# Nanobody mutations at the surface of a Bacteroidota N-acetylmuramoyl-L-alanine amidase

Target amidase: MNITSVASPNFTQGRRTYRPEAIVIHIMDGTLKGTDGWFISPLSQVSSHYGVGKNGEVHQYVEETDTAWHAGRIHDPTWPLIKKTTDGMFINPNYYTIGVEHEGNESSEWTDAMYATSAELIRGLCQRWSIPADRLHIIGHHEIYSLKNCPGLKVDMDKLIALVNGSTQVVNGQISKTEKFGKVTTLTRLNLRAGPGKVYKITNMVNAGIQLAYDGFTMQGETVNGNGKWYYTEEGNWFWSGGVK

Starting nanobody, numbered sequentially along the chain: EVQLVESGGGLVQAGDSLRLSCTASGRTSSSYFMAWFRQAPGKEREFVSVILQVLSFTDYADSVRGRFSISADSAKNTVYLQMNSLKPEDTAVYYCAVVSPGPGGHPSRRSSYGHWGQGTQVTVSS

A model of the two together, with the target as the first chain:
């Protein structure tokens, strides 16, 4: 991934005692170039860590170890993981989140390039900081600040998270498969799915202690607890290898 | 107190060029975004172009990119908009604006600007 540095002066050095624990999705409400200009001006007093353009460009404005100024205002937050002090005062989310801006406005559809590039960027962030790649830790700005529709209703957050978890091989829908016949036994009640990830619909459910035959596996499935291996059957069912023995 | 005075508008034919000027008086700085917006009858003000002199930054709306050019003369406190290959769709009142410093803005967004000129009419006949 090629990342262009566009250093912003609008940041706080360090993160006090915090580290990145979640990713906040923003819409620029403008162009990527305009956002570069806004963030390099000290008069704007705002920034994010990254910006993603319509053609899959990635600009970095603030180091991940520093606090960008992207989500400091809080209003009627719906994000369950927002931090509070013991006295019930909200802790500024900027300290423990990474901000990612996306080119367009709240009524614009995201391009395929934006989805693919943003998902690749977010996957790297999740891996570097051990951030779970789910909807609890990859959120929209409005979940912190409800007076804005940021990133807007045109973003498909489920699609984005599926791409973060699904594979580096999203083109043509192909993934690398290894044909190998065998049998495994379920450790717990286990979902069978239409694909190698939790984003895919459940096609069946199997109780604990049941023997399942498989026709192969992929190592490029959704990573769960560090394990991206998913078995498949010729019927088109998939199940996570960590749920079997 | 900042006052902005636009000039250079007029009636022209499609394909012609015009140069608009915006002269600022009062406290402005090459560190402030200065922009051109335009408003056609019955429409909202829309972004045209922006300049930030101190960082040599310029940007344009897609509808004018390659046809319009923004520049500045800091000695005269003046920003120019060179409009080439004018089309009937460019017919509008053109406004000069200076950014209001603060969070939550963008150089192309109308709400980021707190000081506006009175405007100059540009009419492009077919």

All structures and binding effects here are computed, and none of these nanobodies has been made or assayed.

## The CDR loops along target residues 28–43

Step 1 introduces H106R and R109A in CDR3. His106 lies against target Gly30, Gly34 and Thr35 and hydrogen-bonds to Thr31 and Thr35, while Arg109 bonds to the target's Met28 backbone. Predicted binding is much weaker, and the starting sequence remains the working design. No reliable pose emerges; a long arginine may fit poorly where the compact histidine ring sat, though either mutation could be responsible.

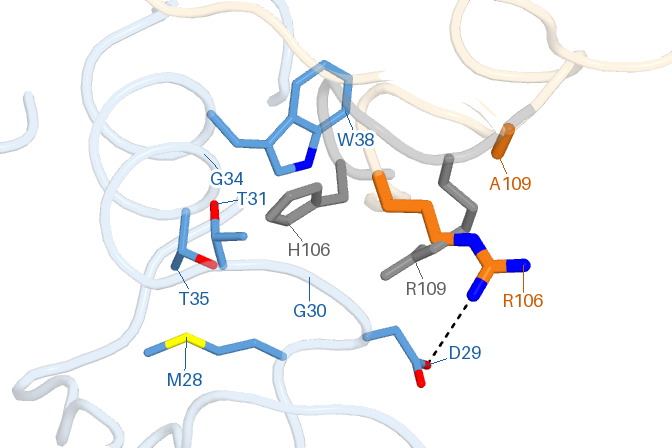
H106R and R109A near target Met28, Thr31 and Thr35, with old side chains gray, new ones orange and target residues blue. The close-ups each come from a single predicted structure, whose polar contacts are dashed; only those that persist from model to model count as bonds in the text.

Step 2 combines L55Y and R109L. CDR2 Leu55 rests on target Ile40, and Arg109 still bonds to Met28. The pair makes predicted binding much stronger and is carried forward. Tyr55 keeps the Ile40 contact, and Leu109 and His106 now both touch target Asp29. The aromatic ring may cover Ile40 better, but the two effects cannot be separated.

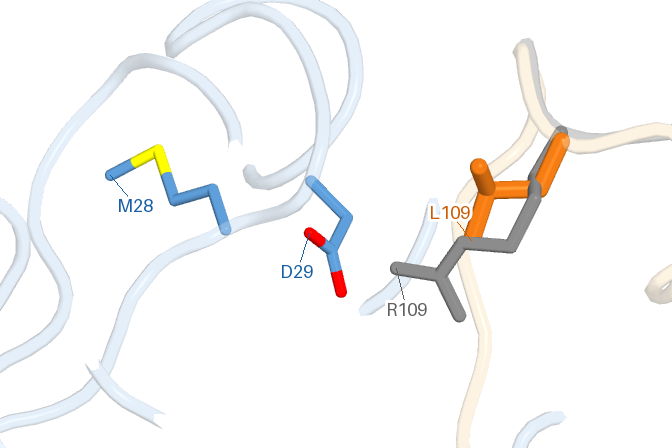
R109L beside target Met28 and Asp29.

Step 3 applies Y55V, P101R and P103G. Tyr55 covers target Ile40; in CDR3, Pro101 grazes target Leu43 and Pro103 grazes Ser44, Val46 and Arg73. Much weaker predicted binding rules the variant out. Its placement is uncertain, but valine offers less surface, and losing both prolines probably loosens the loop.

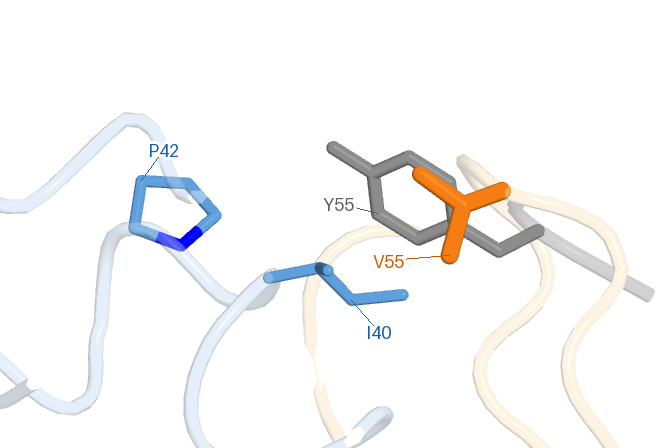
Y55V near target Ile40 and Pro42.

Step 4 pairs F33P with Y55L. CDR1 Phe33 sits on target Gly37, Trp38 and Ser41, and Tyr55 on Ile40. Predicted binding is far weaker, so neither is kept. The model cannot dock this variant with confidence. Both mutations remove aromatic surface facing the target helix, and proline may also distort the binder's backbone.

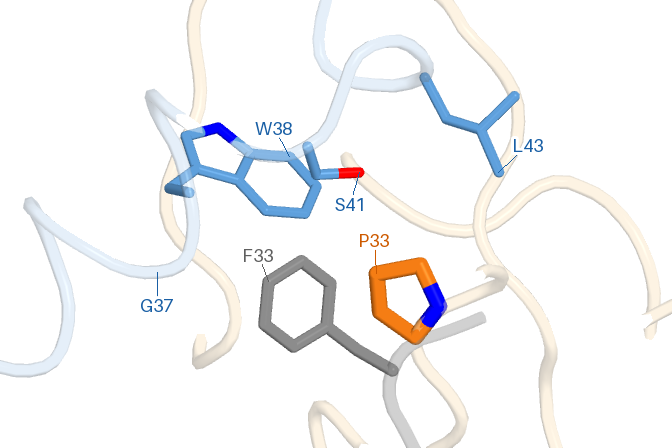
F33P near target Gly37, Trp38, Ser41 and Leu43.

## Loop backbone and side chains from target Asp29 to Val46

Step 5 makes G104S and L109V. The Gly104 backbone hydrogen-bonds to target Trp38, and Leu109 leans on Asp29. With predicted binding weaker, the working design stands. Val109 still reaches Asp29, whereas Ser104 loses the bond and only brushes target Trp38 and Lys148. That bond may depend on a backbone shape that glycine adopts more easily.

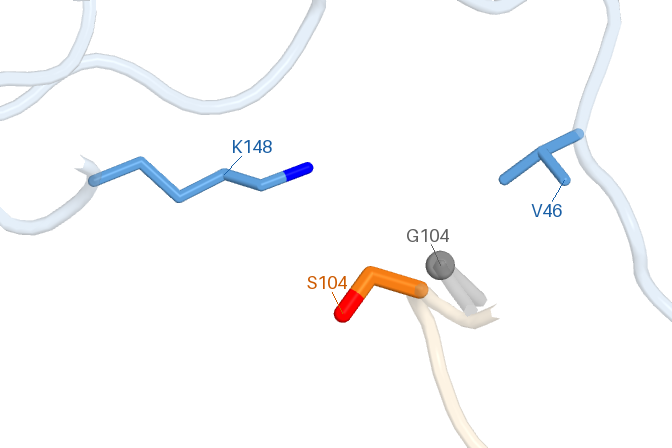
G104S with target Val46 and Lys148.

Step 6 brings together S31A and D59F. Binder Ser31 skims target Ser41 and Leu43, while Asp59 hydrogen-bonds to target Thr31 and lies against Lys33. The result is much weaker predicted binding, and both are discarded. Ala31 makes the same faint contacts as serine. Phe59 touches the same partners as aspartate but cannot form its hydrogen bond or complement the lysine's charge, making it the likelier cause.

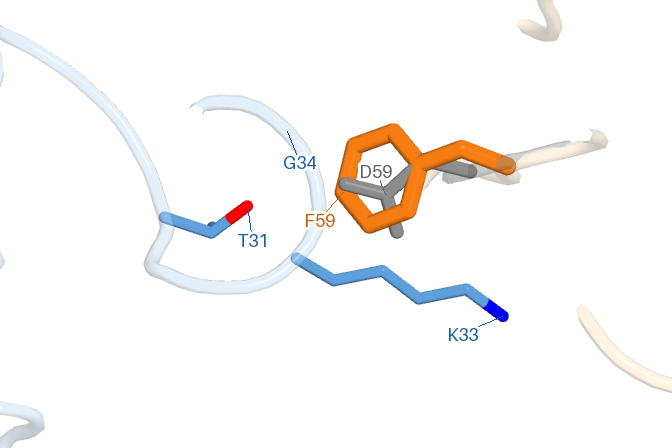
D59F near target Thr31, Lys33 and Gly34.

Step 7 joins Y55L and P103G, replacing the ring on target Ile40 and the proline that grazes target Ser44, Val46 and Arg73. Predicted binding again becomes much weaker, and the pair is dropped. Leu55 still meets Ile40, and Gly103 just reaches target Trp38. The contacts explain little; reduced coverage or a more mobile loop could contribute.

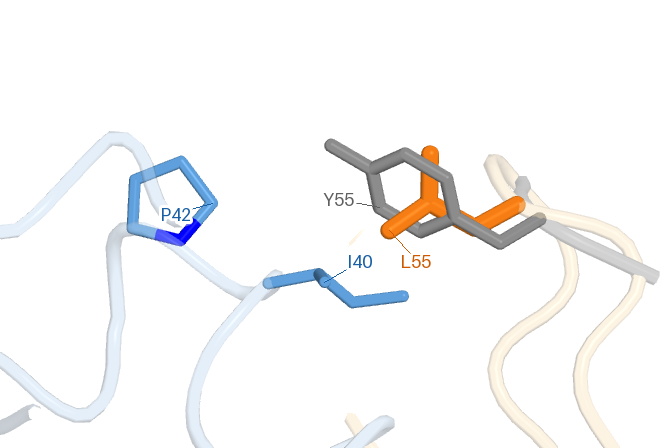
Y55L near target Ile40 and Pro42.

Step 8 involves S31T and S112G. Ser31 is in marginal contact with target Ser41 and Leu43, and CDR3 Ser112 rests against Trp38. This variant, too, is set aside for much weaker predicted binding. Without a dependable pose the cause is unclear, although glycine removes a side chain next to Trp38 and may make CDR3 more flexible.

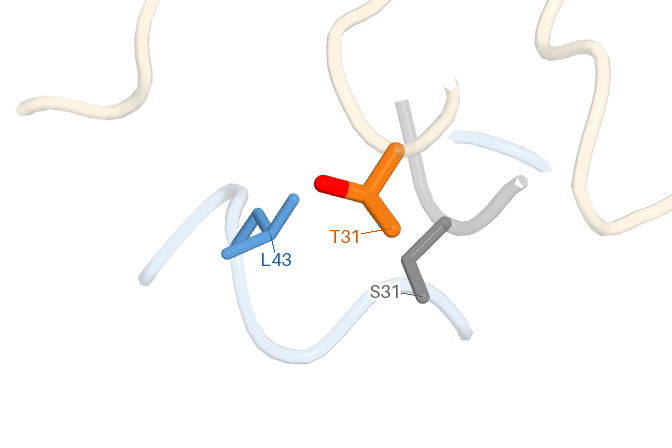
S31T beside target Leu43.

## Around target Trp38, Asp29 and Ile40

Step 9 introduces G105Y and L109R. The Gly105 backbone hydrogen-bonds to target Trp38, and Leu109 contacts Asp29. Predicted binding is stronger, and the variant becomes the working design. The restored Arg109 forms a salt bridge with Asp29 and bonds to the target backbone at Met28 and Asp29. Tyr105 has only slight contact with Trp38, whose backbone partner is now binder Gly102.

The interface also shifts elsewhere. Asp59 gains a bond to the target's Gly34 backbone and Pro101 settles on target Ser41, while binder Tyr32, Phe33 and Val99 lose their contacts with target Leu43, Ser41 and Trp38, respectively. Charge pairing is a plausible source of the gain, but Arg109 lacked this salt bridge in the starting design, so the surrounding residues probably matter too.

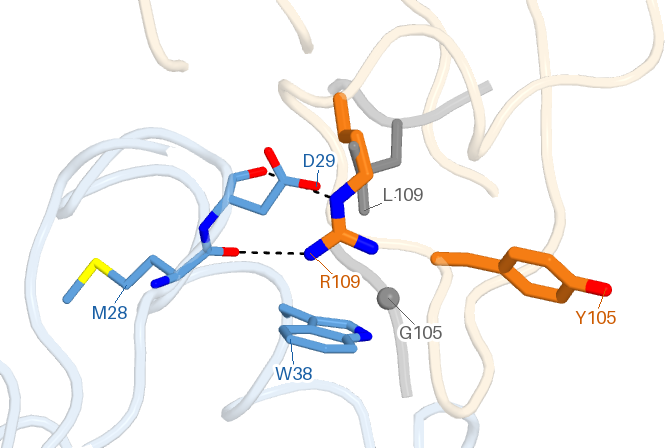
L109R and G105Y with target Met28, Asp29 and Trp38.

Step 10 combines Y32D with Y55L. Tyr32 now has no persistent target contact, and Tyr55 remains on target Ile40. Predicted binding turns much weaker, and neither mutation is retained. Asp32 makes no lasting contact, Leu55 stays on Ile40, and His106 no longer packs against target Thr31. Every variant that gives up Tyr55 has fared poorly, suggesting that the ring matters, although it is never changed alone.

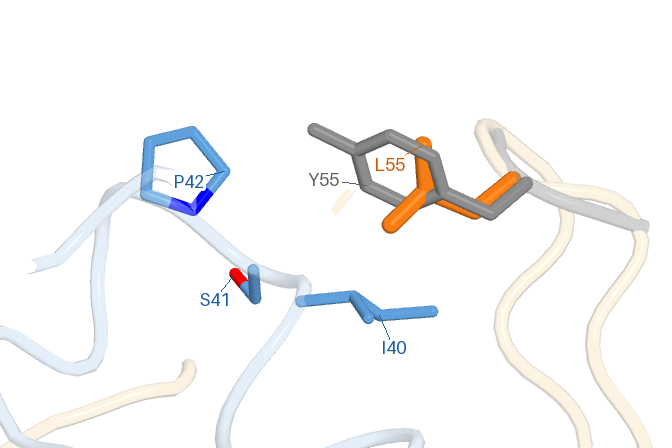
Y55L near target Ile40, Ser41 and Pro42.

Step 11 applies Y32D, V54A and Y105M. Neither Tyr32 nor Val54 consistently touches the target, and Tyr105 only brushes target Trp38. Together they give stronger predicted binding, and all three enter the working design. Asp32 and Ala54 also lack stable contacts, and Met105 brushes Trp38 as before, so the contacts do not explain the gain. Asp32 is evidently tolerated here, which points further toward Y55L as the liability in step 10.

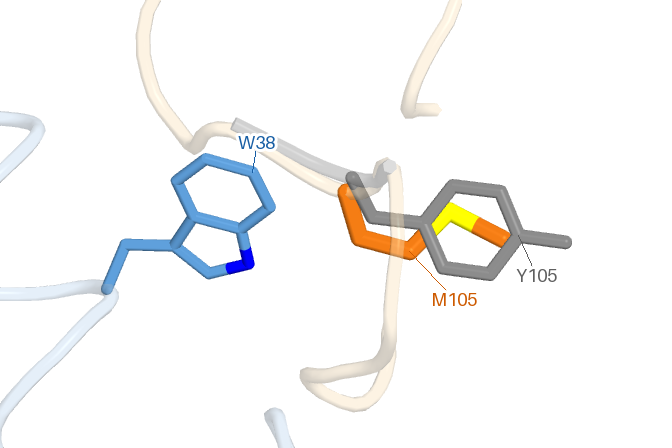
Y105M beside target Trp38.

Step 12 makes G102K and P103A. The Gly102 backbone bonds to target Trp38, while Pro103 lightly touches Trp38 and the target stretch from Leu43 to Val46. Predicted binding is far weaker, leaving the working design unchanged. No trustworthy pose is found. Replacing a glycine–proline pair may disrupt the turn that presents the backbone to Trp38.

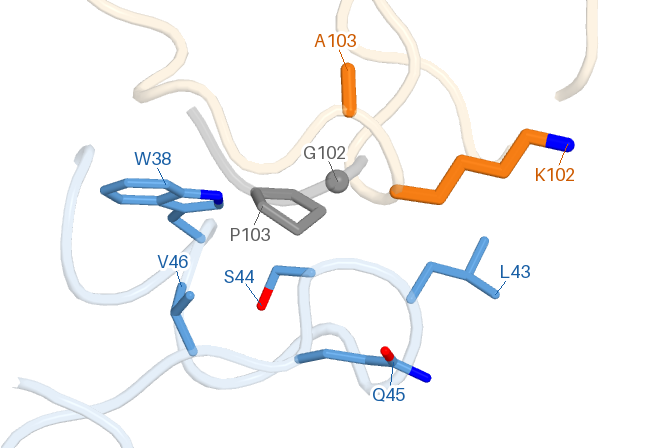
G102K and P103A near target Trp38 and Leu43 to Val46.

Step 13 alters the same segment with P101G and P103R. Pro101 rests on target Ser41 and Leu43, and Pro103 retains its light contacts. The variant shows much weaker predicted binding and is not kept. Its position on the target is unresolved, but as in step 3, removing both prolines probably costs rigidity.

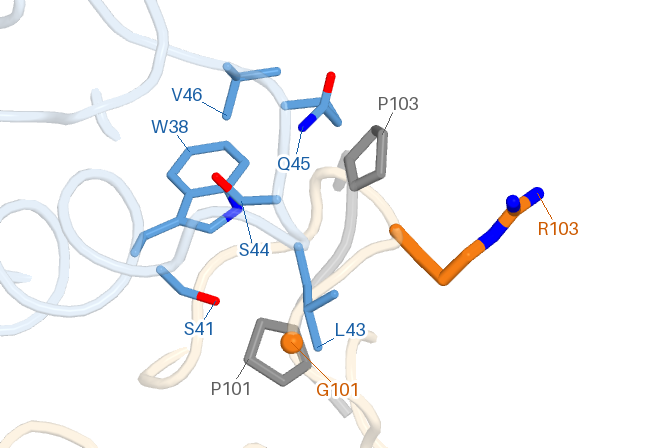
P101G and P103R near target Trp38, Ser41 and Leu43 to Val46.

## Around target Thr31

Step 14 pairs D59V with S108N. Asp59 bonds to target Thr31 and the Gly34 backbone and lies against Lys33; Ser108 touches target Thr31 and bonds to its backbone. Predicted binding comes out much weaker, so both are rejected. The variant has no well-defined pose. Valine, like phenylalanine earlier, cannot replace the aspartate's hydrogen bonding, and asparagine may be too large for the serine's place.

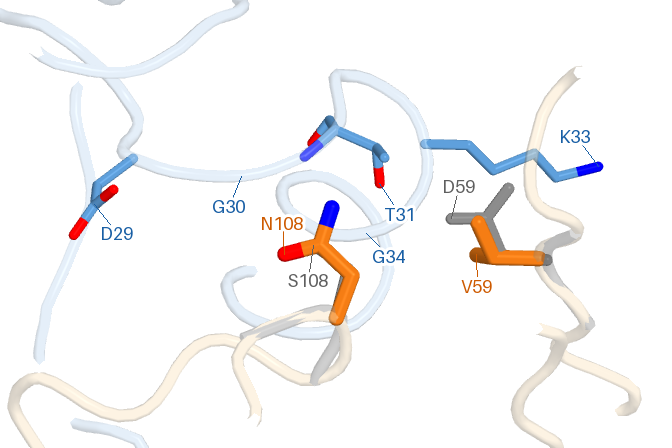
D59V and S108N laid onto the earlier design's pose, near target Asp29, Gly30, Thr31, Lys33 and Gly34.

## The interface as a whole

The best design is that of step 11, which differs from the start by Y32D, V54A, L55Y and G105M. Its interface is modelled with confidence, and its predicted binding is much stronger than that of the starting nanobody.

Final nanobody: EVQLVESGGGLVQAGDSLRLSCTASGRTSSSDFMAWFRQAPGKEREFVSVILQAYSFTDYADSVRGRFSISADSAKNTVYLQMNSLKPEDTAVYYCAVVSPGPGMHPSRRSSYGHWGQGTQVTVSS

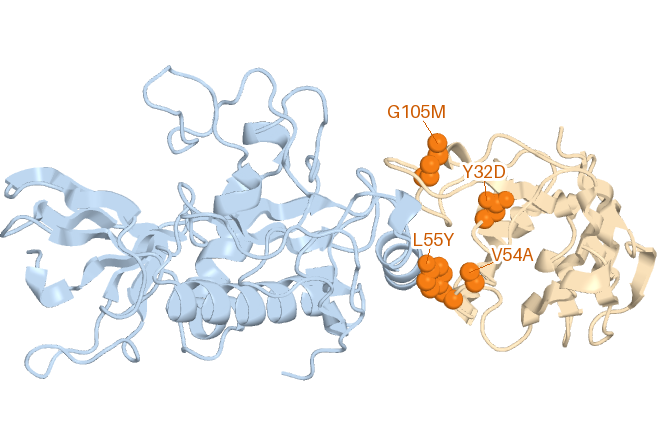
The final complex, with the target pale blue, the binder pale orange and side chains that differ from the start as orange spheres.

The predictions favor aromatic side chains along the target helix: binder Phe33 on Gly37 and Trp38, Phe57 on Lys33 and Gly37, and Tyr55 on Ile40. Around target Thr31 they favor compact hydrogen-bonding residues, namely Asp59, Ser108 and His106, the last of which also bonds to target Thr35. Arg109 pairs with target Asp29, though leucine also serves there in an earlier design, and framework Asp62 pairs with target Lys54. In CDR3, binder Pro101, Gly102, Pro103 and Pro107 probably hold the loop against target Trp38 and its neighbors.

Because mutations always come in groups, preferences at single positions remain inferences. With that limit, the predictions argue against smaller aliphatic residues at binder position 55, nonpolar residues at 59, proline at 33, a long side chain at 106, and changes to the prolines and glycines at 101–104.